A site built from a helix and a neighbouring strand asks a binder to recognize two kinds of surface at once. On this target, a YgjP-like metallopeptidase domain-containing protein from Desulfobacter, both are rich in charged and polar residues, so a binder must compensate for the water it displaces.

Target sequence: MQGIRRFFPASPKGWEYDLVYKRIRHIYFRIYPDKKIVRISAPSQITPQTLERAIQAKSAWLMEKMNALGNVPLPSNPWPAMKDSCSCMVWGRQRPVVRGALNSRPGICLTTESEIIIRVPSDFDAKKEETLWNRWLRSLLTERIQILLEKWQPVMGVEPSEVRLKKMKTRWGSCNTIVRRIWINAVLVHLEPCLLEYVLVHELVHLLEPGHTKRFYQIMETYLPDWKIKESRLNQIALRQCLSN

Starting nanobody: QVQLVETGGGLVQPGGSLRLSCTASGFIEPPLSENWVRQAPGKGLEWLSGIYVRGGKTYYADSVKGRFTISRDNAKNTLYLQMNSLQPDDTAVYFCAKATYWVAPSSGNVGAFDYWGQGTQVTVSS

A model of the two together, with the target as the first chain:
């Protein structure tokens, strides 16, 4: 990759950048949704530093447009496509999914070798297998949430009444501060565990400070000093995924 | 379909003991928490005790702390409630209840449980 390309903003799946130098006075950004190309037209005499600044200054706008005009698939559940060898993103790692021997106890497990082994009763149809798969994913997320709550509740001095899961289109989580109910986006089981921790701590802070005030972020800094890195990572993932319903 | 069945209820004299059991069918994956709830005649539901399946951490309502012990046999997938020093005001229908998401212990939020048994009658009478 040319040295200047390392400064290109991350792009949603299928999108590519096309840098072209021309006899023009200004840098132009053109989006071709049908081809999933962002063309950057730059003056032929531009310095690399000026081009870098212009690209970085447009990064939010480019991400907004690519997400509005394209699709980024969420990490998928591979069921019922498990006729062949397949894999699934779980806790930020791509994991092979293997059918286990039927003479063992039915269920799904994640092994110490980082494999997912699935054993289904012989009388399960594809719908029952998909239900089992989705229940297993929810159980992983809920177990991690239990561990995180045991860590953070005493440290922060908070007690939510419940933490529930659902697939959410526009948010990683939410907190109803009156009933103290936290919702966590179920897709987080596919991401690195530290991102779940960030989202959960963020929602727990709402029990101390309901709004996104200066005080809210002071509390966030106290408990998770690196929270901005996690937020930035989630924002990048969200921009890639917000166009996949 | 998931079904929960409580056993071990009955008639006992004040100061006596009973051990309740709850067995589950239809679960392939274990729930997050397993709980005991009771309903005295004419009263609402009262959460008594809970155990997290992972790690085995237990919680008790103040009304039963020290007298009741929740436990679990993972090999048999069976939930237990050991009830000692029973008194007439412990007379109730006792239910096992399970959640597949996190619910605060001692929150009183029995409406958050996903699965319920039919209940077993416990009567404490002289």
């Amino acid at each position: 990759m040319q040295g200047i390309r390392r400064f290109f903003p991350a792009s949603p799946k299928g999108w590519e950048y096309d840098l072209v130098y021309k006899r023009i006075r200004h840098i132009y950004f053109r989006i071709y949704p049908d081809k999933k190309i962002v063309r950057i037209s730059a003056p032929s005499q531009i310095t690399p530093q000026t081009l870098e600044r212009a690209i970085q200054a447009k990064s939010a706008w480019l991400m907004e447009k690519m997400n509005a005009l394209g699709n980024v698939p969420l990490p998928s559940n591979p069921w019922p496509a498990m006729k062949d060898s397949c894999s699934c993103m779980v806790w930020g790692r791509q994991r092979p999914v293997v059918r286990g021997a039927l003479n063992s106890r039915p269920g799904i497990c994640l092994t110490t070798e980082s494999e997912i082994i699935i054993r289904v009763p012989s009388d399960f149809d594809a719908k029952k297998e998909e239900t089992l798969w989705n229940r297993w994913l929810r159980s992983l997320l809920t177990e991690r949430i239990q561990i995180l709550l045991e860590k953070w509740q005493p440290v922060m001095g908070v007690e939510p009444s419940e933490v529930r899961l659902k697939k959410m289109k526009t948010r990683w989580g939410s907190c109803n501060t009156i009933v103290r109910r936290i919702w966590i986006n179920a897709v987080l089981v596919h991401l690195e565990p530290c991102l779940l921790e960030y989202v959960l701590v963020h929602e727990l802070v709402h029990l101390l400070e309901p709004g996104h005030t200066k005080r809210f972020y002071q509390i966030m800094e106290t408990y998770l000093p690196d929270w901005k890195i996690k937020e930035s990572r989630l924002n990048q993932i969200a921009l890639r995924q917000c166009l996949s319903n | 379909q998931v079904q929960l069945v409580e056993t071990g209820g009955g008639l006992v004299q004040p100061g006596g003991s009973l051990r309740l059991s709850c067995t589950a069918s239809g679960f392939i994956e274990p729930p997050l928490s397993e709980n005991w709830v009771r309903q005295a005649p004419g009263k609402g539901l009262e959460w008594l005790s809970g155990i997290y399946v992972r790690g085995g951490k237990t919680y008790y309502a103040d009304s039963v702390k020290g007298r009741f012990t929740i436990s679990r046999d993972n090999a048999k997938n069976t939930l237990y409630l050991q009830m000692n020093s029973l008194q007439p005001d412990d007379t109730a229908v006792y239910f096992c209840a399970k959640a597949t998401y996190w619910v605060a212990p001692s929150s009183g939020n029995v409406g958050a449980f996903d699965y319920w048994g039919q209940g077993t009658q416990v009567t404490v009478s002289s």

Residues are numbered sequentially along each chain, without an antibody numbering scheme. All structures and outcomes are computed rather than measured, each effect coming from a comparison of predicted interfaces. Every mutant is made from, and judged against, the incumbent, meaning the best design so far.

The first mutant combines F27->D in the binder's CDR1 with Y101->H and W102->Y in CDR3. F27 has no lasting contact, Y101 touches target E162 and R164, and W102 spans helix and strand, including target Q146, L149 and V163. Predicted binding is stronger, and this becomes the incumbent. D27 forms a salt bridge with target R135, H101 hydrogen-bonds to E162 and R164, and Y102 hydrogen-bonds to Q153 while keeping a backbone bond to V163. Binder E29 and D114 also gain salt bridges to target R138 and R164, respectively. Better polar pairing probably helps, though no single swap can be credited.

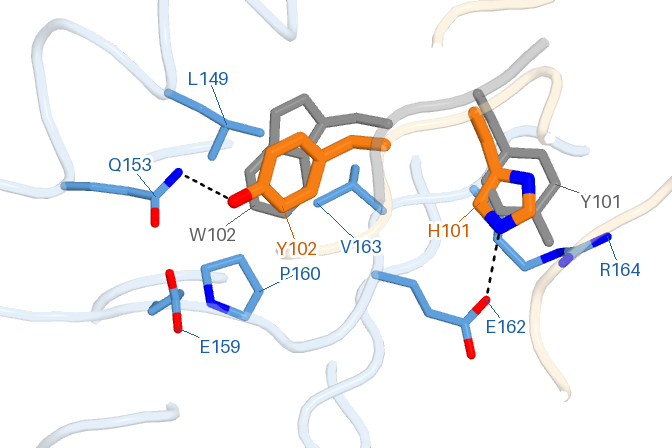
W102->Y and Y101->H, with old side chains gray, new ones orange and target residues, including Q153, E162 and R164, blue. Throughout, dashed lines are the polar contacts of just the one model drawn; the text counts only contacts that most of the models share.

H101->E and A104->G alter the histidine bonded to target E162 and R164 and an alanine resting on E159 and S161. The pair is predicted to diminish binding sharply. No reliable pose emerges, but glutamate might be repelled by E162, and glycine might loosen the loop.

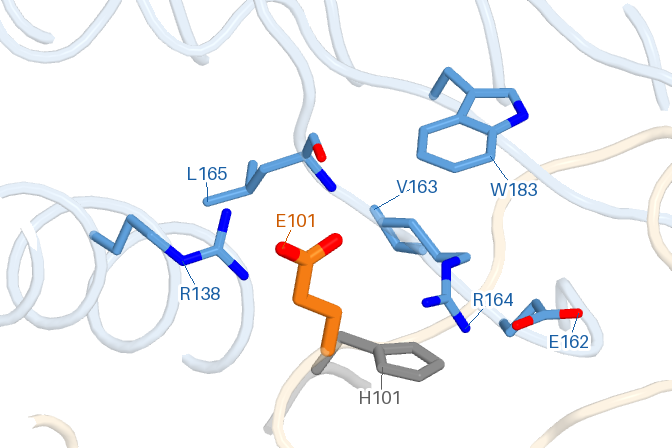
H101->E laid onto the incumbent's pose, near target E162, V163 and R164.

D27->F, H101->E and Y102->W replace the partners of target R135, of E162 and R164, and of Q153. Predicted binding is much weaker. E101 makes a salt bridge with R164 and W102 packs broadly, but F27 merely grazes target P106, and the CDR1 bridges to R135 and R138 vanish. The new charge pair apparently cannot repay these losses.

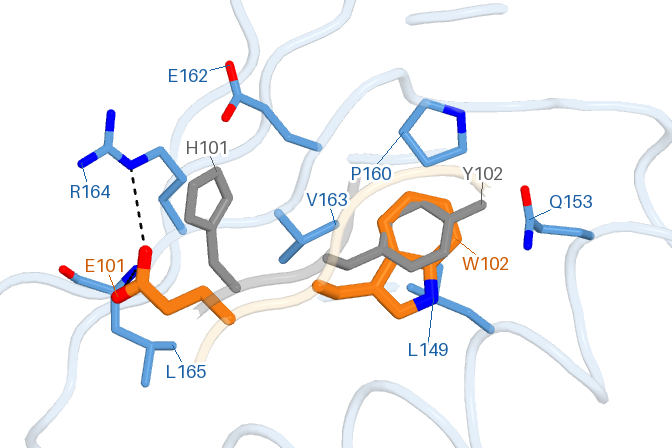
Y102->W and H101->E beside target L149, Q153, R164 and L165.

Y52->W, Y102->N and A104->S change a CDR2 residue that brushes target Q146, the ring lying on L149 and P160, and the alanine against S161. Binding is predicted to be far weaker, and the complex cannot be placed with confidence. Loss of the ring's packing is one plausible cause.

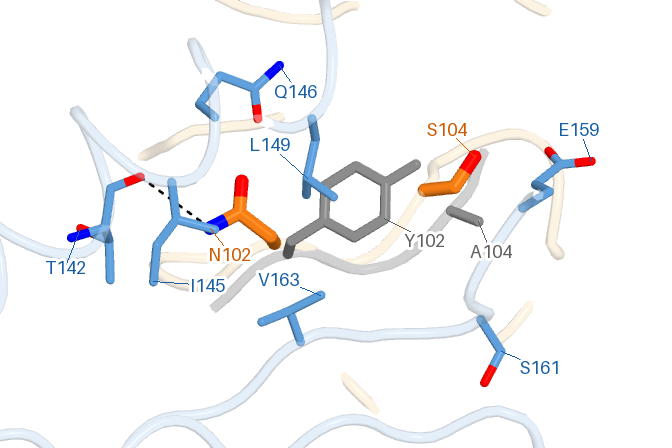
Y102->N and A104->S with target Q146, L149, S161 and V163.

H101->N, A112->N and D114->W all surround target R164, which H101 hydrogen-bonds, A112 grazes and D114 holds in a salt bridge. The swaps are predicted to diminish binding greatly. The new contacts are uncertain, but tryptophan cannot supply aspartate's charge, so R164 probably loses a partner.

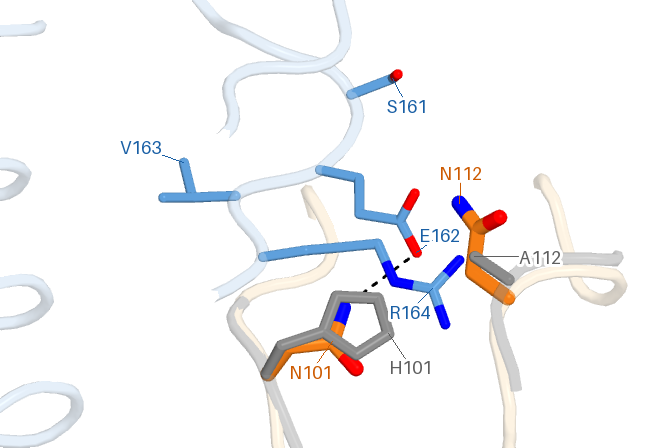
H101->N and A112->N beside target S161 through R164.

With Y52->N and Y102->M, the binder exchanges one tyrosine that skims target Q146 and another that packs against L149 and bonds to Q153. Predicted binding is much weaker. M102 keeps the backbone bond to V163 but lies against I145 and Q146, leaving L149, P160 and Q153. This suggests that backbone pairing needs support from a suitable side chain.

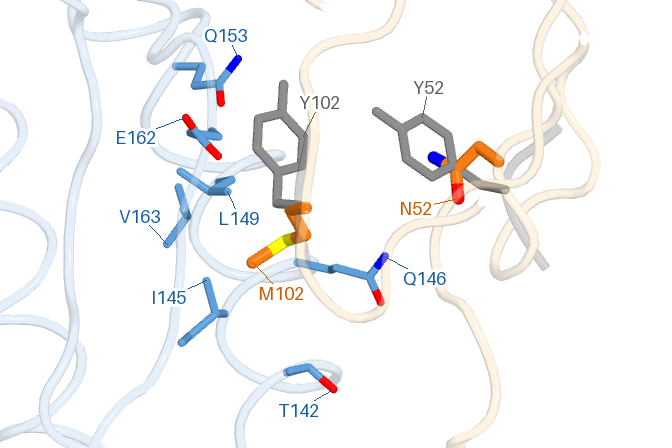
Y102->M and Y52->N with target I145, Q146, L149 and V163.

I28->Q, Y102->D and S106->N affect a faint contact with target R135, the ring on L149 and a hydrogen bond to E159. The mutant's predicted binding is far weaker, with no dependable pose. Aspartate would plausibly be ill suited to a place between nonpolar L149 and acidic E162.

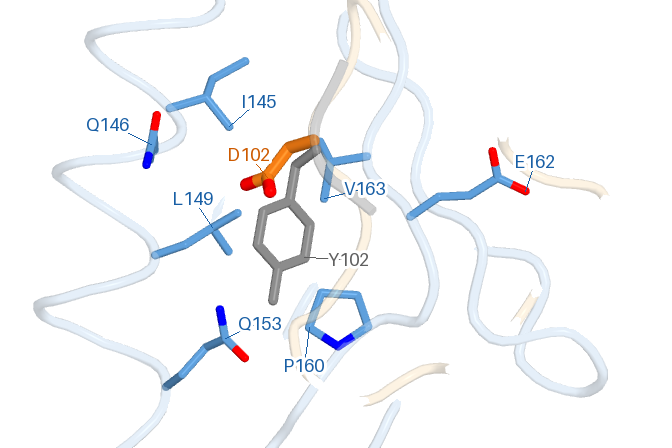
Y102->D laid onto the incumbent's pose, among target L149, Q153, P160 and E162.

V103->H and A104->W enlarge adjacent residues: V103 lightly touches target S161 and E162, while A104 pairs its backbone with S161. Together they are predicted to diminish binding severely. No trustworthy contacts are available, though tryptophan may be too bulky where the backbones approach so closely.

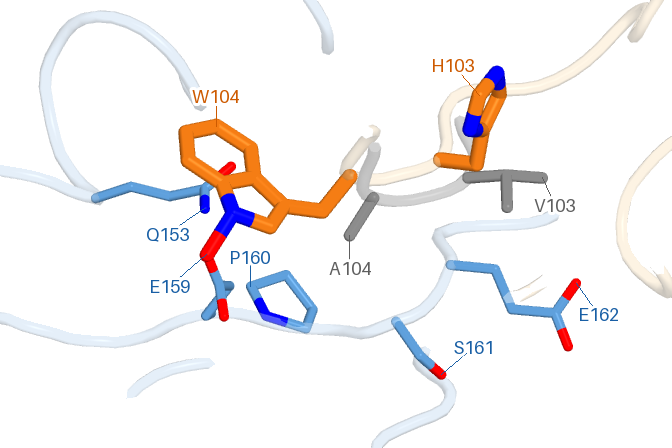
A104->W and V103->H near target E159, P160, S161 and E162.

R54->W and Y102->W replace an arginine that lies on target I147 and bridges to E150, and the tyrosine bonded to Q153. Predicted binding is essentially unchanged, so the incumbent stays. W54 rests against E143 and Q146, while W102 covers L149, Q153 and P160 and retains the backbone bond to V163. Either aromatic residue seems acceptable at 102, although the two swaps could offset each other.

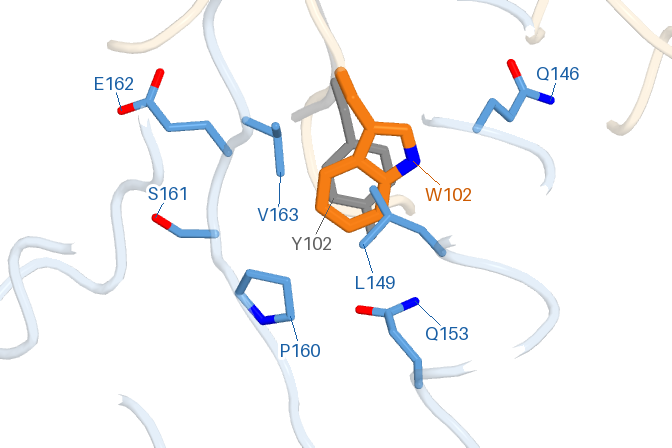
Y102->W among target Q146, L149, Q153, P160 and V163.

H101->Y, P105->H and N109->K change the partner of target E162 and R164, a proline just reaching E159, and an asparagine hydrogen-bonded to S161. Predicted binding is much weaker, and no pose is convincing. Tyrosine at 101 is accommodated in the starting design, so the other swaps may contribute, perhaps by reshaping CDR3.

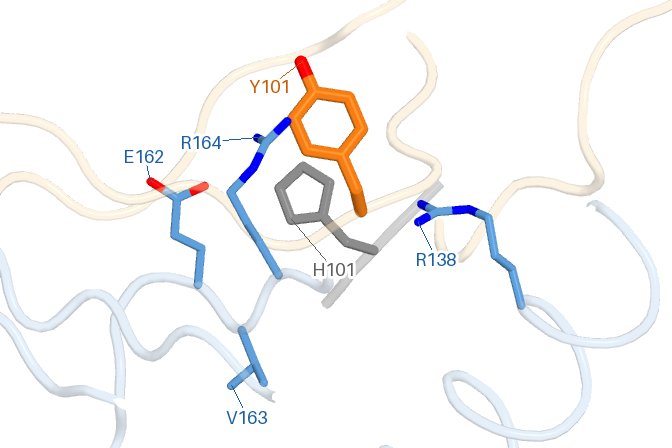
H101->Y laid onto the incumbent's pose, near target R138, E162 and R164.

D27->F and H101->W replace the aspartate paired with target R135 and the histidine bonded to E162 and R164. This combination is predicted to diminish binding greatly. F27 finds no stable partner, W101 leans on R164 without hydrogen bonds, and binder D114 loses its bridge to that arginine. Aromatic bulk appears a poor substitute for these polar links.

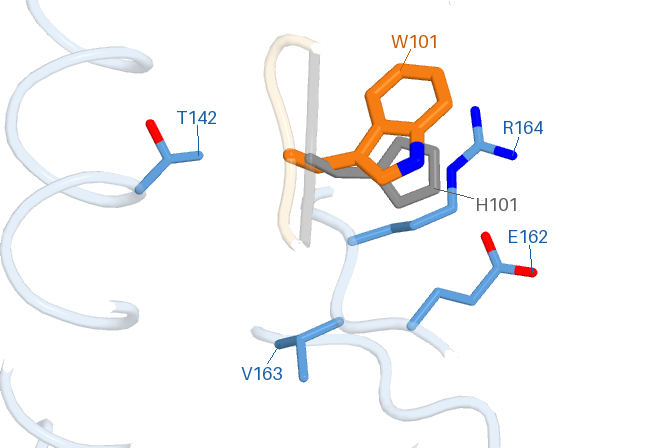
H101->W beside target T142, E162, V163 and R164.

E29->Y, R54->K and N109->D alter the salt bridges to target R138 and E150 and the hydrogen bond to S161. Predicted binding is far weaker. Y29 touches R135 but offers R138 no charge, K54 bridges to E143 instead, and D109 sits near the similarly charged E162. Lost attraction and added repulsion probably both count.

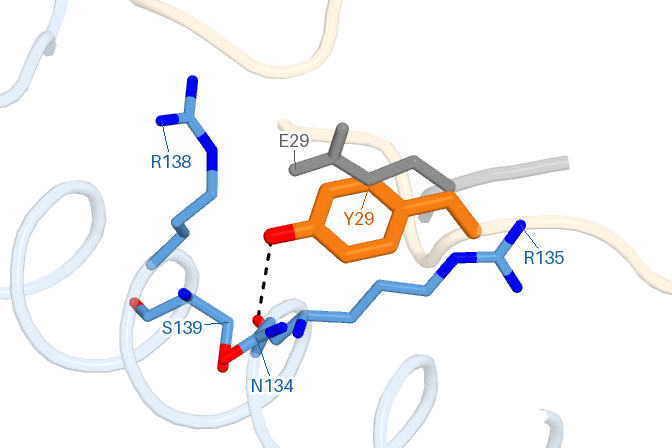
E29->Y with target N134, R135, R138 and S139.

In CDR1, I28->G and L32->F change a residue that scarcely reaches target R135 and one resting on Q146. The pair is predicted to boost binding, and the mutant becomes the incumbent. F32 covers both T142 and Q146, while G28 stays marginal. Binder R54 moves its salt bridge from E150 to E143 and gains a backbone hydrogen bond with Q146. The broader ring may fit the helix better, and glycine may help the loop settle, but their effects cannot be separated.

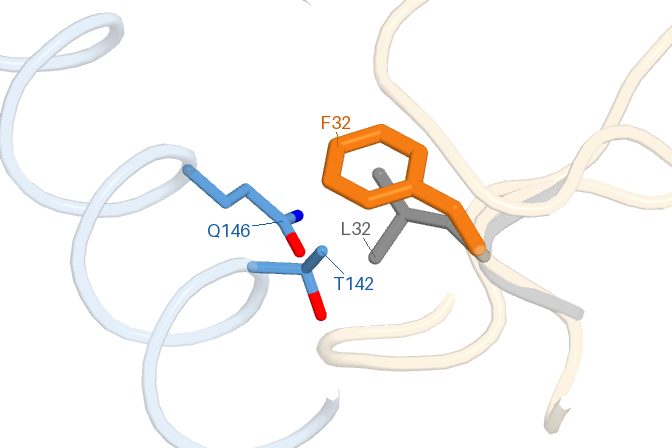
L32->F beside target T142 and Q146.

G28->W, Y102->N and S106->N change light contacts with target R135 and E159, along with the ring that meets L149, Q153 and P160. Predicted binding is much weaker. W28 makes a backbone hydrogen bond with R135, and N102 bonds to T142, Q146 and V163, but it leaves Q153 and P160, while binder R54 loses Q146 and I147. The new hydrogen bonds seem unable to replace the lost packing.

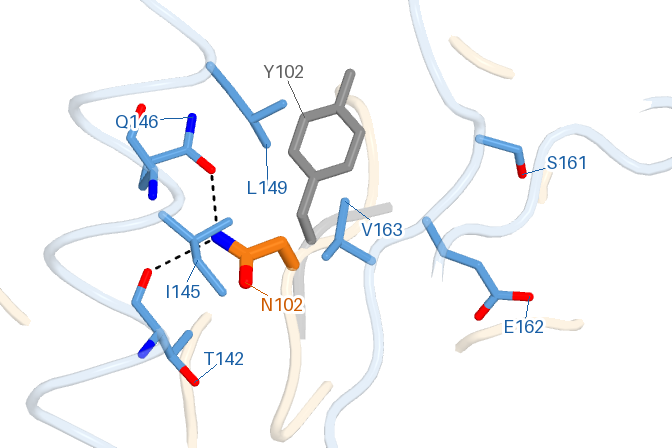
Y102->N among target T142, I145, Q146, L149 and V163.

D27->F and Y102->W restore starting residues in place of the partners of target R135 and Q153. Predicted binding is weaker. F27 lies against R135 without a salt bridge, W102 touches Q153 without a hydrogen bond, and binder R54 loses Q146 and I147. Since W102 is tolerated alongside R54->W, the missing charge at 27 is the likelier cause, though it is not tested alone.

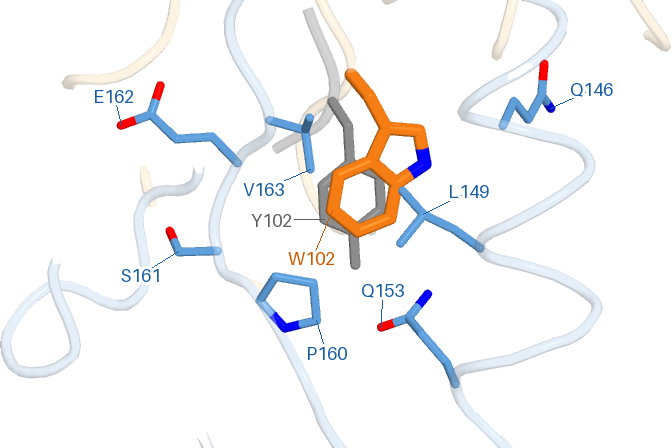
Y102->W with target Q146, L149, Q153 and V163.

The best design overall carries F27->D, I28->G, L32->F, Y101->H and W102->Y. Its interface is modelled with confidence, and its predicted binding is far stronger than that of the starting nanobody.

Final sequence: QVQLVETGGGLVQPGGSLRLSCTASGDGEPPFSENWVRQAPGKGLEWLSGIYVRGGKTYYADSVKGRFTISRDNAKNTLYLQMNSLQPDDTAVYFCAKATHYVAPSSGNVGAFDYWGQGTQVTVSS

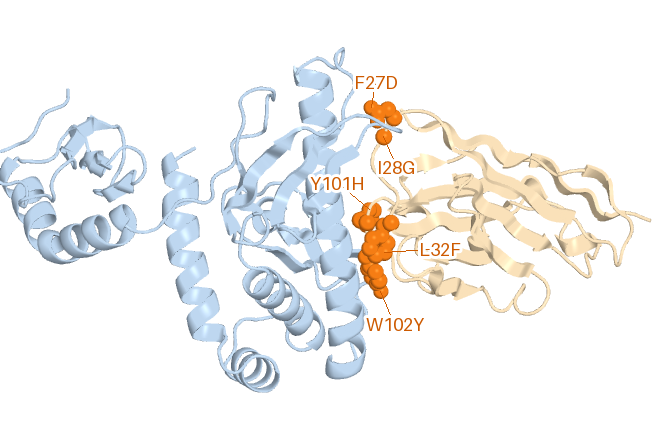
The final complex, with the target pale blue, the binder pale orange and side chains that differ from the start shown as orange spheres.

The predictions favor a binder that meets the target's arginines with acids: D27 for R135, E29 for R138 and D114 for R164. Along the helix, they favor an aromatic residue at binder position 32 against T142 and Q146, accompanied by glycine at 28, and a large side chain at 54. Along the strand and adjoining loop, they favor backbone pairing from binder positions 102 and 104, with hydrogen-bonding histidine at 101, an aromatic ring at 102, compact alanine at 104 and neutral asparagine at 109. Because the swaps come in groups, each preference is an inference. On that evidence, the changes to avoid are removing the acids, giving up the ring at 102, crowding position 104 and placing negative charge beside target E162.